Side-chain replacements in a nanobody against a bacterial dihydroorotate dehydrogenase subunit

Our target is the electron transfer subunit of a bacterial dihydroorotate dehydrogenase.

Target sequence: MIVVKSTVINTERLQGNIFLQKIRSPEIASLIKPGEFLNIKVSESTSPLLRRPFSVADVEDEFIYLIFNVAGEGTQLLSEKREGELLDVLGPLGRGFNLNDDFESAVLVVGGIGAAPFPFVTRMLENRKKIITFIGGRTSADVITYGMKNVFSATDDGSGGFKGTVVDLLLTKVNEFRSAYVKVFGCGPTPMLRALKEFCLEYDLNCEVSTECAMACGFGICQGCPIESTEQHDKYLLVCKDGPVFNIKDIVI

Starting nanobody, numbered sequentially along the chain: QVQLQESGGGLVAAGGSLRLSCAASGNTAGTVTMGWYRQAPGKERELVASIRRAGRTSYADSVKGRFTISRDNAKNTVYLAMASLKPEDTAVYYCAASSTFRVGSYELPLSDVRYWGQGTQVTVSS

This is the structural model for those sequences.
Amino acid sequence: MIVVKSTVINTERLQGNIFLQKIRSPEIASLIKPGEFLNIKVSESTSPLLRRPFSVADVEDEFIYLIFNVAGEGTQLLSEKREGELLDVLGPLGRGFNLNDDFESAVLVVGGIGAAPFPFVTRMLENRKKIITFIGGRTSADVITYGMKNVFSATDDGSGGFKGTVVDLLLTKVNEFRSAYVKVFGCGPTPMLRALKEFCLEYDLNCEVSTECAMACGFGICQGCPIESTEQHDKYLLVCKDGPVFNIKDIVI
Amino acid sequence: QVQLQESGGGLVAAGGSLRLSCAASGNTAGTVTMGWYRQAPGKERELVASIRRAGRTSYADSVKGRFTISRDNAKNTVYLAMASLKPEDTAVYYCAASSTFRVGSYELPLSDVRYWGQGTQVTVSS
Repeated sequence: MIVVKSTVINTERLQGNIFLQKIRSPEIASLIKPGEFLNIKVSESTSPLLRRPFSVADVEDEFIYLIFNVAGEGTQLLSEKREGELLDVLGPLGRGFNLNDDFESAVLVVGGIGAAPFPFVTRMLENRKKIITFIGGRTSADVITYGMKNVFSATDDGSGGFKGTVVDLLLTKVNEFRSAYVKVFGCGPTPMLRALKEFCLEYDLNCEVSTECAMACGFGICQGCPIESTEQHDKYLLVCKDGPVFNIKDIVI
Repeated sequence: QVQLQESGGGLVAAGGSLRLSCAASGNTAGTVTMGWYRQAPGKERELVASIRRAGRTSYADSVKGRFTISRDNAKNTVYLAMASLKPEDTAVYYCAASSTFRVGSYELPLSDVRYWGQGTQVTVSS
């Protein structure tokens, strides 16, 4: 991992409070892998709570893309960064998705801002594997399709696509994808990941999830991002150090 | 659409055993939870046992230790092995299946049942 100053190239609104930001960061762009994250300090102020973890949405040459929602002071400040401004970026961090497992089809399962890592996953797989993408949200405003392929959507209120949860949608289509060697990749809110884990265990599917619980330090010092291991009762892993990506069999959600 | 066909009911003496079977046909992949309800004369249907595709089970207190539910996903069939039968177990037994995925619960509440079998009579003589 390295600390660099990275230049904001463009910040644009995708939809609602969801932003796509392009930054120039040649060193990190050459190293970062899908499912890894960056820790970004968005303010020059003395506030220690303004350094935040962000999933990498894609890489193009020397450029890194971020997808994030405005949810607090840190993300508000990040969304206001203009072309030419500098960000203090620490990364690559964490353990990303294993895209080299033995599978023929990738099933991407996305909830809300959990969309963030999946354009990169999609680009890395699209010429090697079949891709099916399932995107869930409360409403159609939460359905982020940027950079994804073969998309089916579910909304709790029915405002876009299937009415129900994304796992309900998976259930309606389970015969269509489980007849091949399938790997499931998930990222989204904890209730979605819990449902996805139970679904994948129910159908004996190989599944990795990105657990984006609140990370404070992003490199394992503060102990602020624990997740329970299935290996031992009362054993905890750190999302920022041991993850954020885990096989569903290794964690309790 | 799923169709459920029960078999294995009949007359048995108290203390005896029976094994019920329920074969599912049609679009069975979506039947996550299957199970057995029973209805004695003059009473409401009550859940007896349920089982998830992965094999996790739930039992009514009145049958724990005496009844065993099992599932063969390759045959799309659910079984109820009933032992130490009592006259109180006399009822019509119905196979039931849900198309709803519940997280953290392995029961089959009546509100979740999408498909019912025709029922099979179990009569336990004293």

Every structure and binding outcome here comes from computation rather than measurement.

1. Due to G30T and T31I in CDR1, the predicted interaction is reinforced. The binder's Gly30 only grazes the target's Leu171 and Tyr203, and threonine adds a light touch on Val174. Ile31 brushes the same tyrosine, where Thr31 has no lasting contact. Extra nonpolar surface plausibly suits this hydrophobic patch, though we cannot divide the credit. The pair enters the baseline, our best design so far.

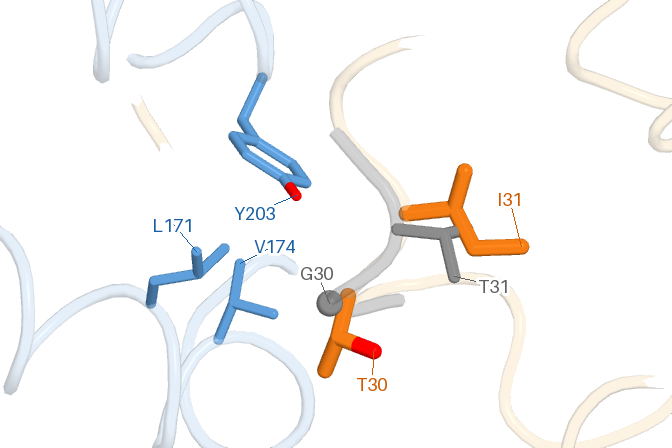
G30T and T31I beside target Leu171, Val174 and Tyr203, with old side chains gray, new ones orange and target residues blue. Throughout, dashed lines are the polar contacts of just the one model drawn; a bond that most other predictions lack is treated as absent in the text.

2. S99V in the binder is expected to lower affinity for the target sharply. Ser99, in CDR3, just reaches the target's Leu171, and with valine no reliable binding pose emerges. So faint a contact hardly explains this; perhaps the loop needs the hydroxyl or cannot fit a branched side chain. We keep serine.

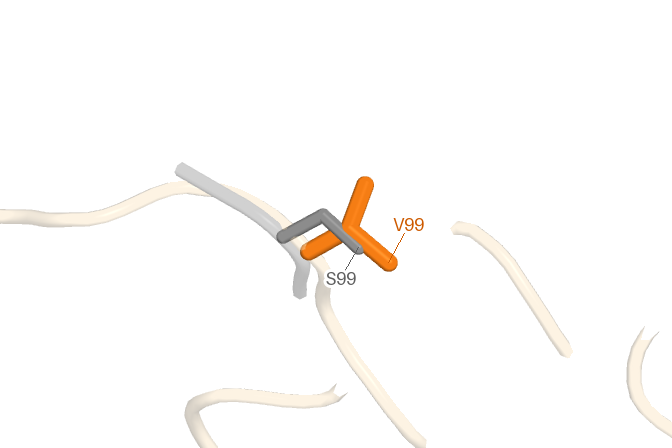
S99V, with no target residue near enough to draw.

3. Note that R53L with G104K is expected to weaken the complex greatly. In the baseline, Arg53 of CDR2 lies against the target's Glu202 and Tyr203 and hydrogen-bonds to Glu202 through backbone. Gly104 of CDR3 has a backbone hydrogen bond with the target's Glu198. The variant cannot be placed with confidence, and either replacement could be responsible. Both are dropped.

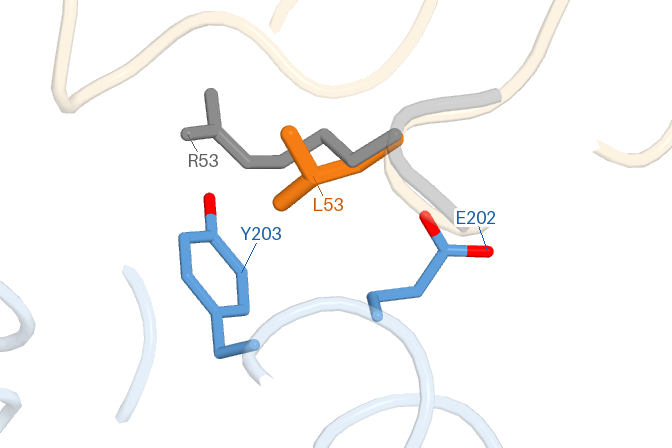
R53L laid onto the baseline pose, with target Glu202 and Tyr203.

4. A quick pass on R114N suggests that it helps predicted binding. Neither arginine nor asparagine at this CDR3 position holds a contact with the target, and the binder's Phe101 even loses its packing against the target's Glu202. The contacts do not explain the gain, which may come through loop shape or charge. Asn114 joins the baseline.

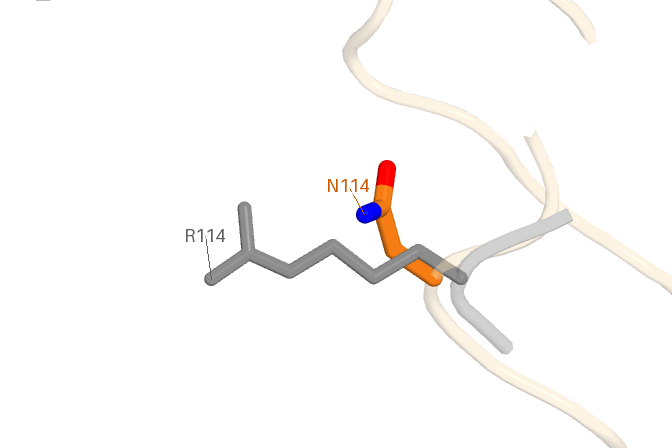
R114N, with no target residue within drawing range.

5. The A54W variant's modelled engagement with the target likely fades badly. Ala54 of CDR2 sits against the target's Glu202 and shares a backbone hydrogen bond with it. With tryptophan, no credible pose remains. I infer that the large ring has no room where the backbone comes so close. Alanine stays.

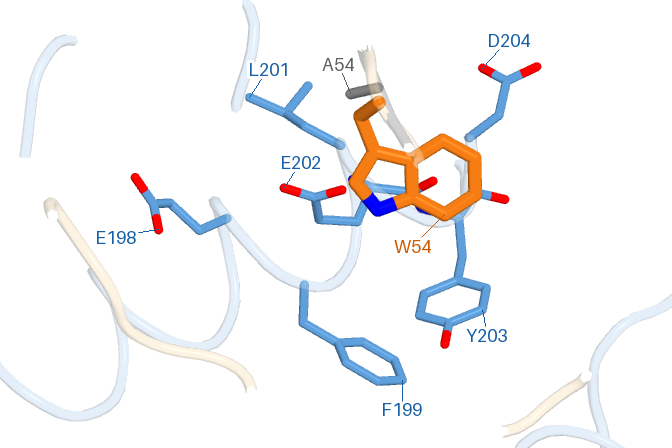
A54W superimposed on the baseline pose, among target Glu198, Phe199, Leu201, Glu202, Tyr203 and Asp204.

6. In silico, T30S should lower affinity for the target steeply. The binder's Thr30 lightly touches the target's Leu171, Val174 and Tyr203; serine, one methyl group smaller, leaves the pose uncertain. That methyl may help seat this version of CDR1, but the starting design docks with glycine here, so it is no general requirement. We retain threonine.

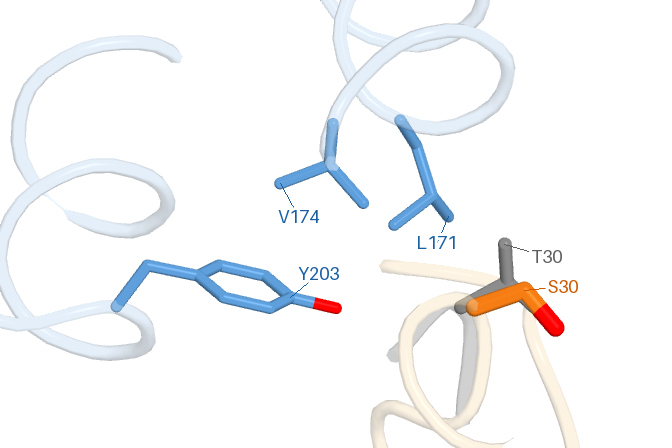
T30S laid onto the baseline pose, near target Leu171, Val174 and Tyr203.

7. Due to T30N with S99V, the predicted interaction is severely undermined. Both original binder residues skim the target's Leu171, and the variant has no dependable pose. Polar asparagine may suit that surface poorly, but S99V does as much on its own in step 2, so we cannot judge Asn30. The baseline stands.

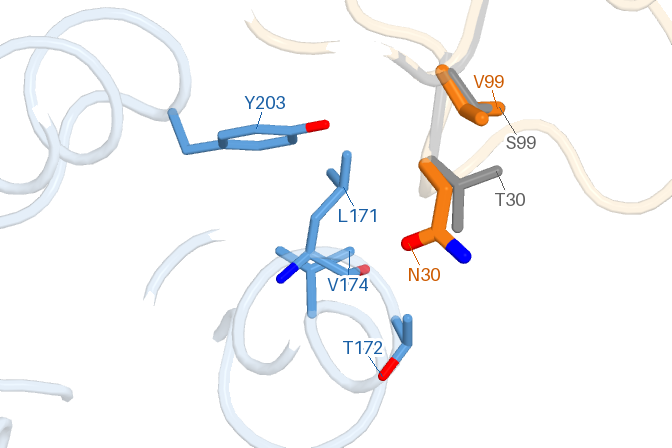
T30N and S99V overlaid on the baseline pose, with target Leu171, Thr172, Val174 and Tyr203.

8. A29F with V103P in the binder is expected to raise affinity for the target. Ala29 of CDR1 offers only a backbone hydrogen bond to the target's Tyr203. Phenylalanine preserves it and spreads over the target's Val174, Asn175, Arg178 and Tyr203, a surface that plausibly welcomes a broad ring.

In CDR3, Val103 rests on the target's Arg194 and Ala195, while proline keeps only Ala195 and may stiffen the loop. The binder's Arg53 also stops sitting close to the target's like-charged Arg178. Neither replacement is tested alone, and both go forward.

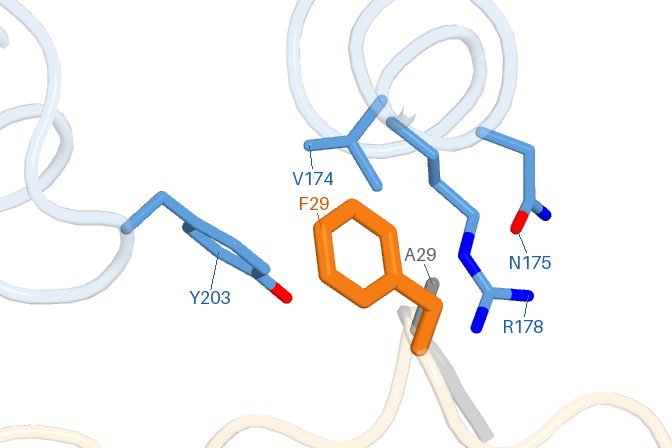
A29F beside target Val174, Asn175, Arg178 and Tyr203.

9. Note that S58G with P109R is expected to weaken the complex substantially. Neither position, in CDR2 and CDR3 respectively, holds on to the target before or after. Yet the target's Glu198 loses both its salt bridge with the binder's Arg52 and the packing that the binder's Tyr106 provides in the baseline. This suggests an indirect shift of the loops. We discard the pair.

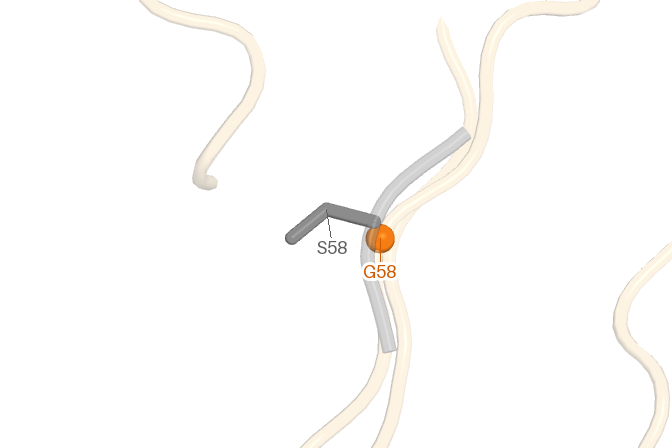
S58G, with no target residue close enough to show.

10. A quick pass on G104N suggests that it hurts predicted binding badly. Asparagine keeps the backbone hydrogen bond with the target's Glu198, but the binder's Tyr106 comes off that residue. The binder's Arg53 and Ala54 also lose their backbone bonds with the target's Glu202. A side chain here may distort a turn suited to glycine, shifting the whole fit. Gly104 remains.

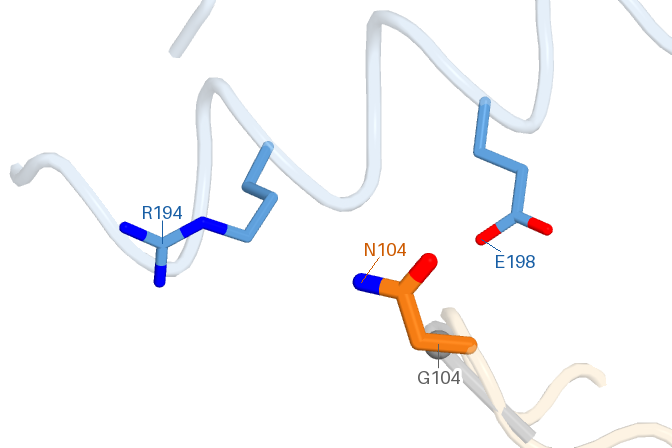
G104N next to target Arg194 and Glu198.

11. The S58G variant's modelled engagement with the target likely fades markedly. Binder position 58 again makes no lasting contact, and Tyr106 again leaves the target's Glu198. This replacement therefore suffices for a large loss without the P109R of step 9. Serine may help support the neighboring loops, and we keep it.

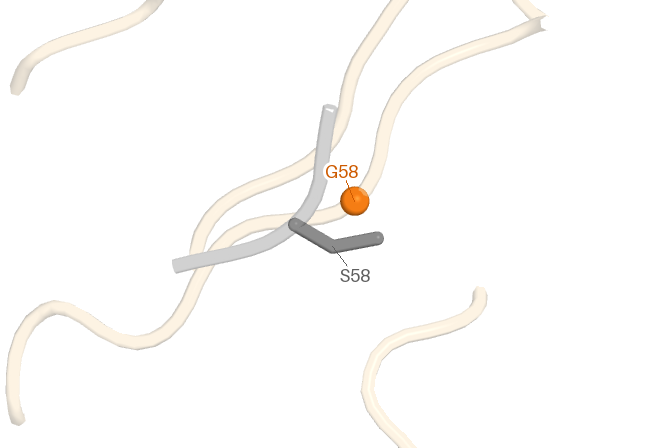
S58G, with no target residue in range.

12. In silico, F29E with R53E should lower affinity for the target drastically. The replacements remove the binder's ring from the patch around the target's Tyr203 and put an acid where Arg53 meets the target's Glu202. No trustworthy pose results. Lost packing and charge repulsion are both plausible, and this step cannot separate them. Neither is adopted.

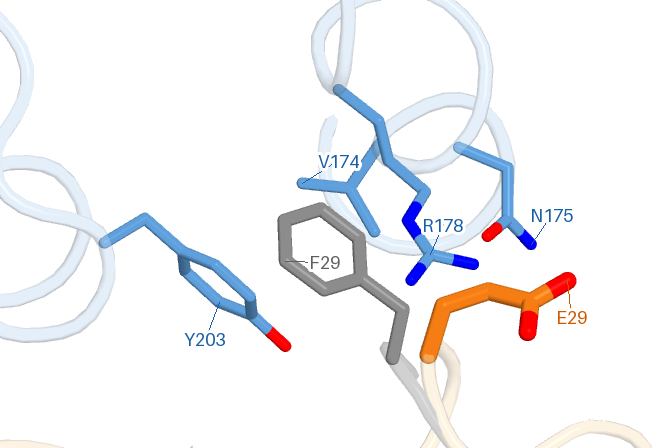
F29E laid onto the baseline pose, with target Val174, Asn175, Arg178 and Tyr203.

13. With S58G and S105I, the predicted interaction is essentially undisturbed. Neither binder position makes a steady target contact in either form. Since S58G alone is so costly, isoleucine at 105 in CDR3 appears to compensate, although the contacts do not show how. With no net gain, the baseline is unchanged.

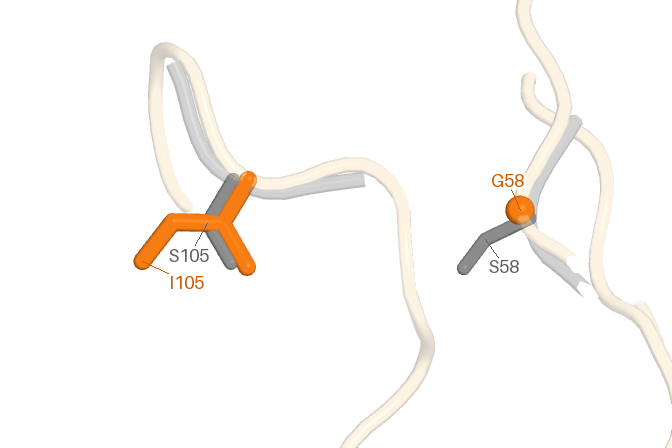
S58G and S105I, with no target residue near enough to appear.

14. P109R in the binder is expected to lower affinity for the target. The drop is clear, though smaller than with S58G alongside it. Neither proline nor arginine here engages the target, so the contacts offer no explanation. Proline's ring may hold CDR3 in a useful shape, and it stays.

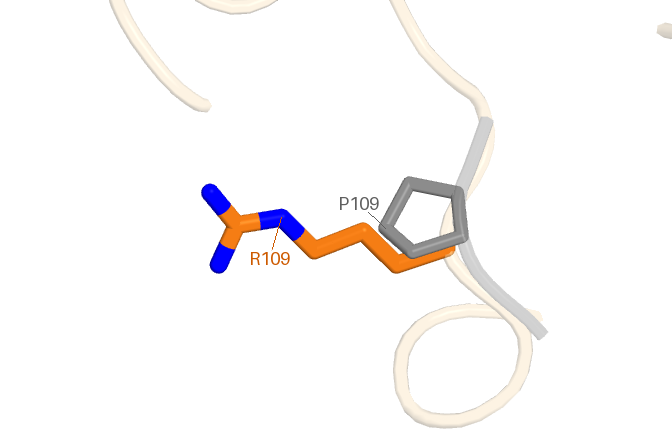
P109R, with no target residue close enough to draw.

15. Note that G104R is expected to weaken the complex considerably. The backbone hydrogen bond with the target's Glu198 survives, and the new arginine packs against the target's Arg194, bringing two positive charges together. Repulsion may contribute, but neutral asparagine also does poorly, so the simpler inference is that this position favors having no side chain. We keep glycine.

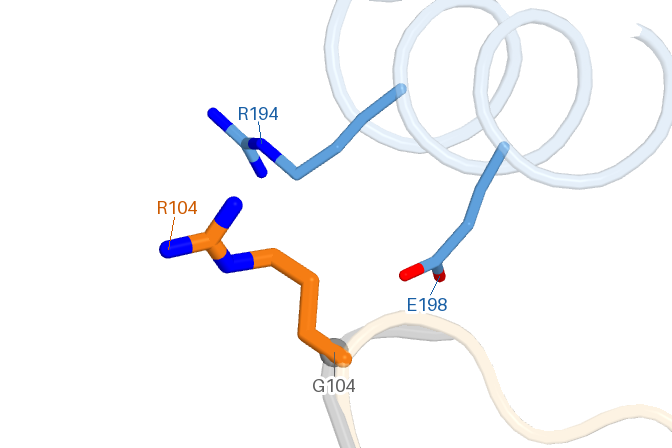
G104R next to target Arg194 and Glu198.

16. A quick pass on Y106S suggests that it hurts predicted binding heavily. Tyr106 of CDR3 lies against the target's Glu198, whereas serine makes no stable contact. The binder's Arg53 and Ala54 lose their backbone bonds with the target's Glu202 as well. The ring may thus brace the interface beyond its own contact. Tyrosine is retained.

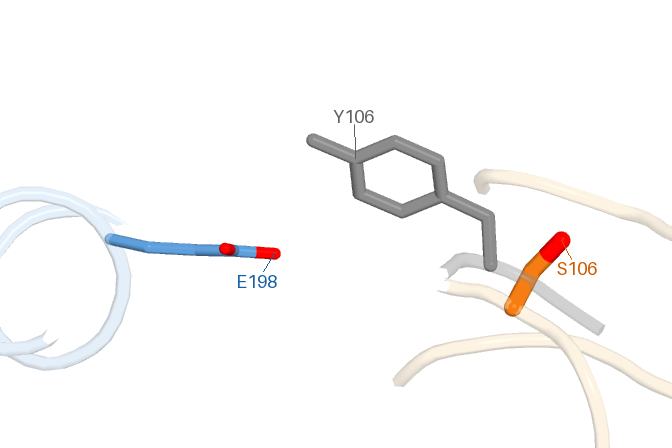
Y106S beside target Glu198.

17. The modelled engagement of the S99V and F101N variant with the target likely fades severely. The binder's Phe101 nestles among the target's Val167, Ala195, Glu198 and Phe199, a mostly nonpolar site that asparagine would probably fill poorly. No convincing pose is found, but S99V alone has that effect, so the cost of F101N is unknown. Both are set aside.

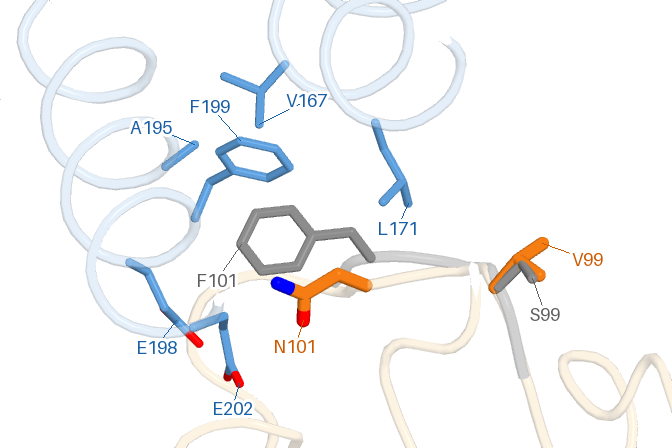
F101N and S99V overlaid on the baseline pose, with target Val167, Leu171, Ala195, Glu198, Phe199 and Glu202.

The best design overall is the one from step 8, carrying A29F, G30T, T31I, V103P and R114N. It is predicted to bind far better than the start, with moderate confidence in the modelled interface.

Final nanobody: QVQLQESGGGLVAAGGSLRLSCAASGNTFTIVTMGWYRQAPGKERELVASIRRAGRTSYADSVKGRFTISRDNAKNTVYLAMASLKPEDTAVYYCAASSTFRPGSYELPLSDVNYWGQGTQVTVSS

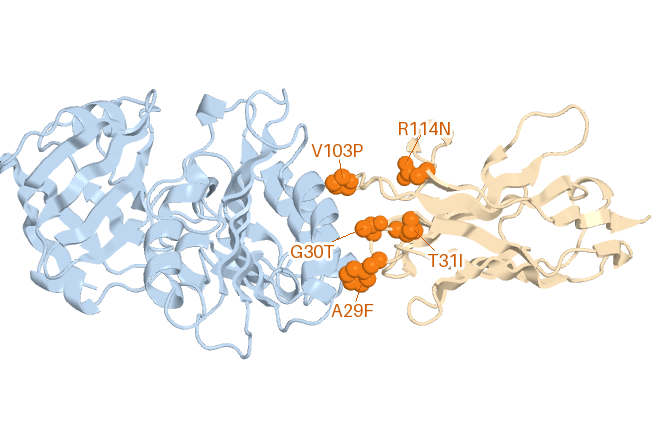
The whole final complex, with the target pale blue, the binder pale orange and side chains that differ from the start as orange spheres.

So what does this target want? The predictions favor nonpolar cover for its helical surface. The binder's Phe29 lies over target Val174, Asn175, Arg178 and Tyr203, with a hydrogen bond from binder Asn27 to Asn175 alongside. Binder Val32 covers target Leu171, and threonine is preferred to serine at binder position 30. From CDR3, Phe101 fills the site by target Val167 and Phe199, and Pro103 rests on target Ala195.

The predictions also favor a close fit around the target's Glu198 and Glu202. On the binder, this means a positive Arg52 bridging both, Arg53 and a small Ala54 making backbone bonds with Glu202, and Gly104 and an aromatic Tyr106 against Glu198.

They argue against bulk at binder position 54, a side chain at 104, valine at 99, shrinking Tyr106, and acids at 29 and 53 together. Even away from the target, they favor keeping the binder's Ser58, Pro109 and Asn114, which may matter through the shape of the loops.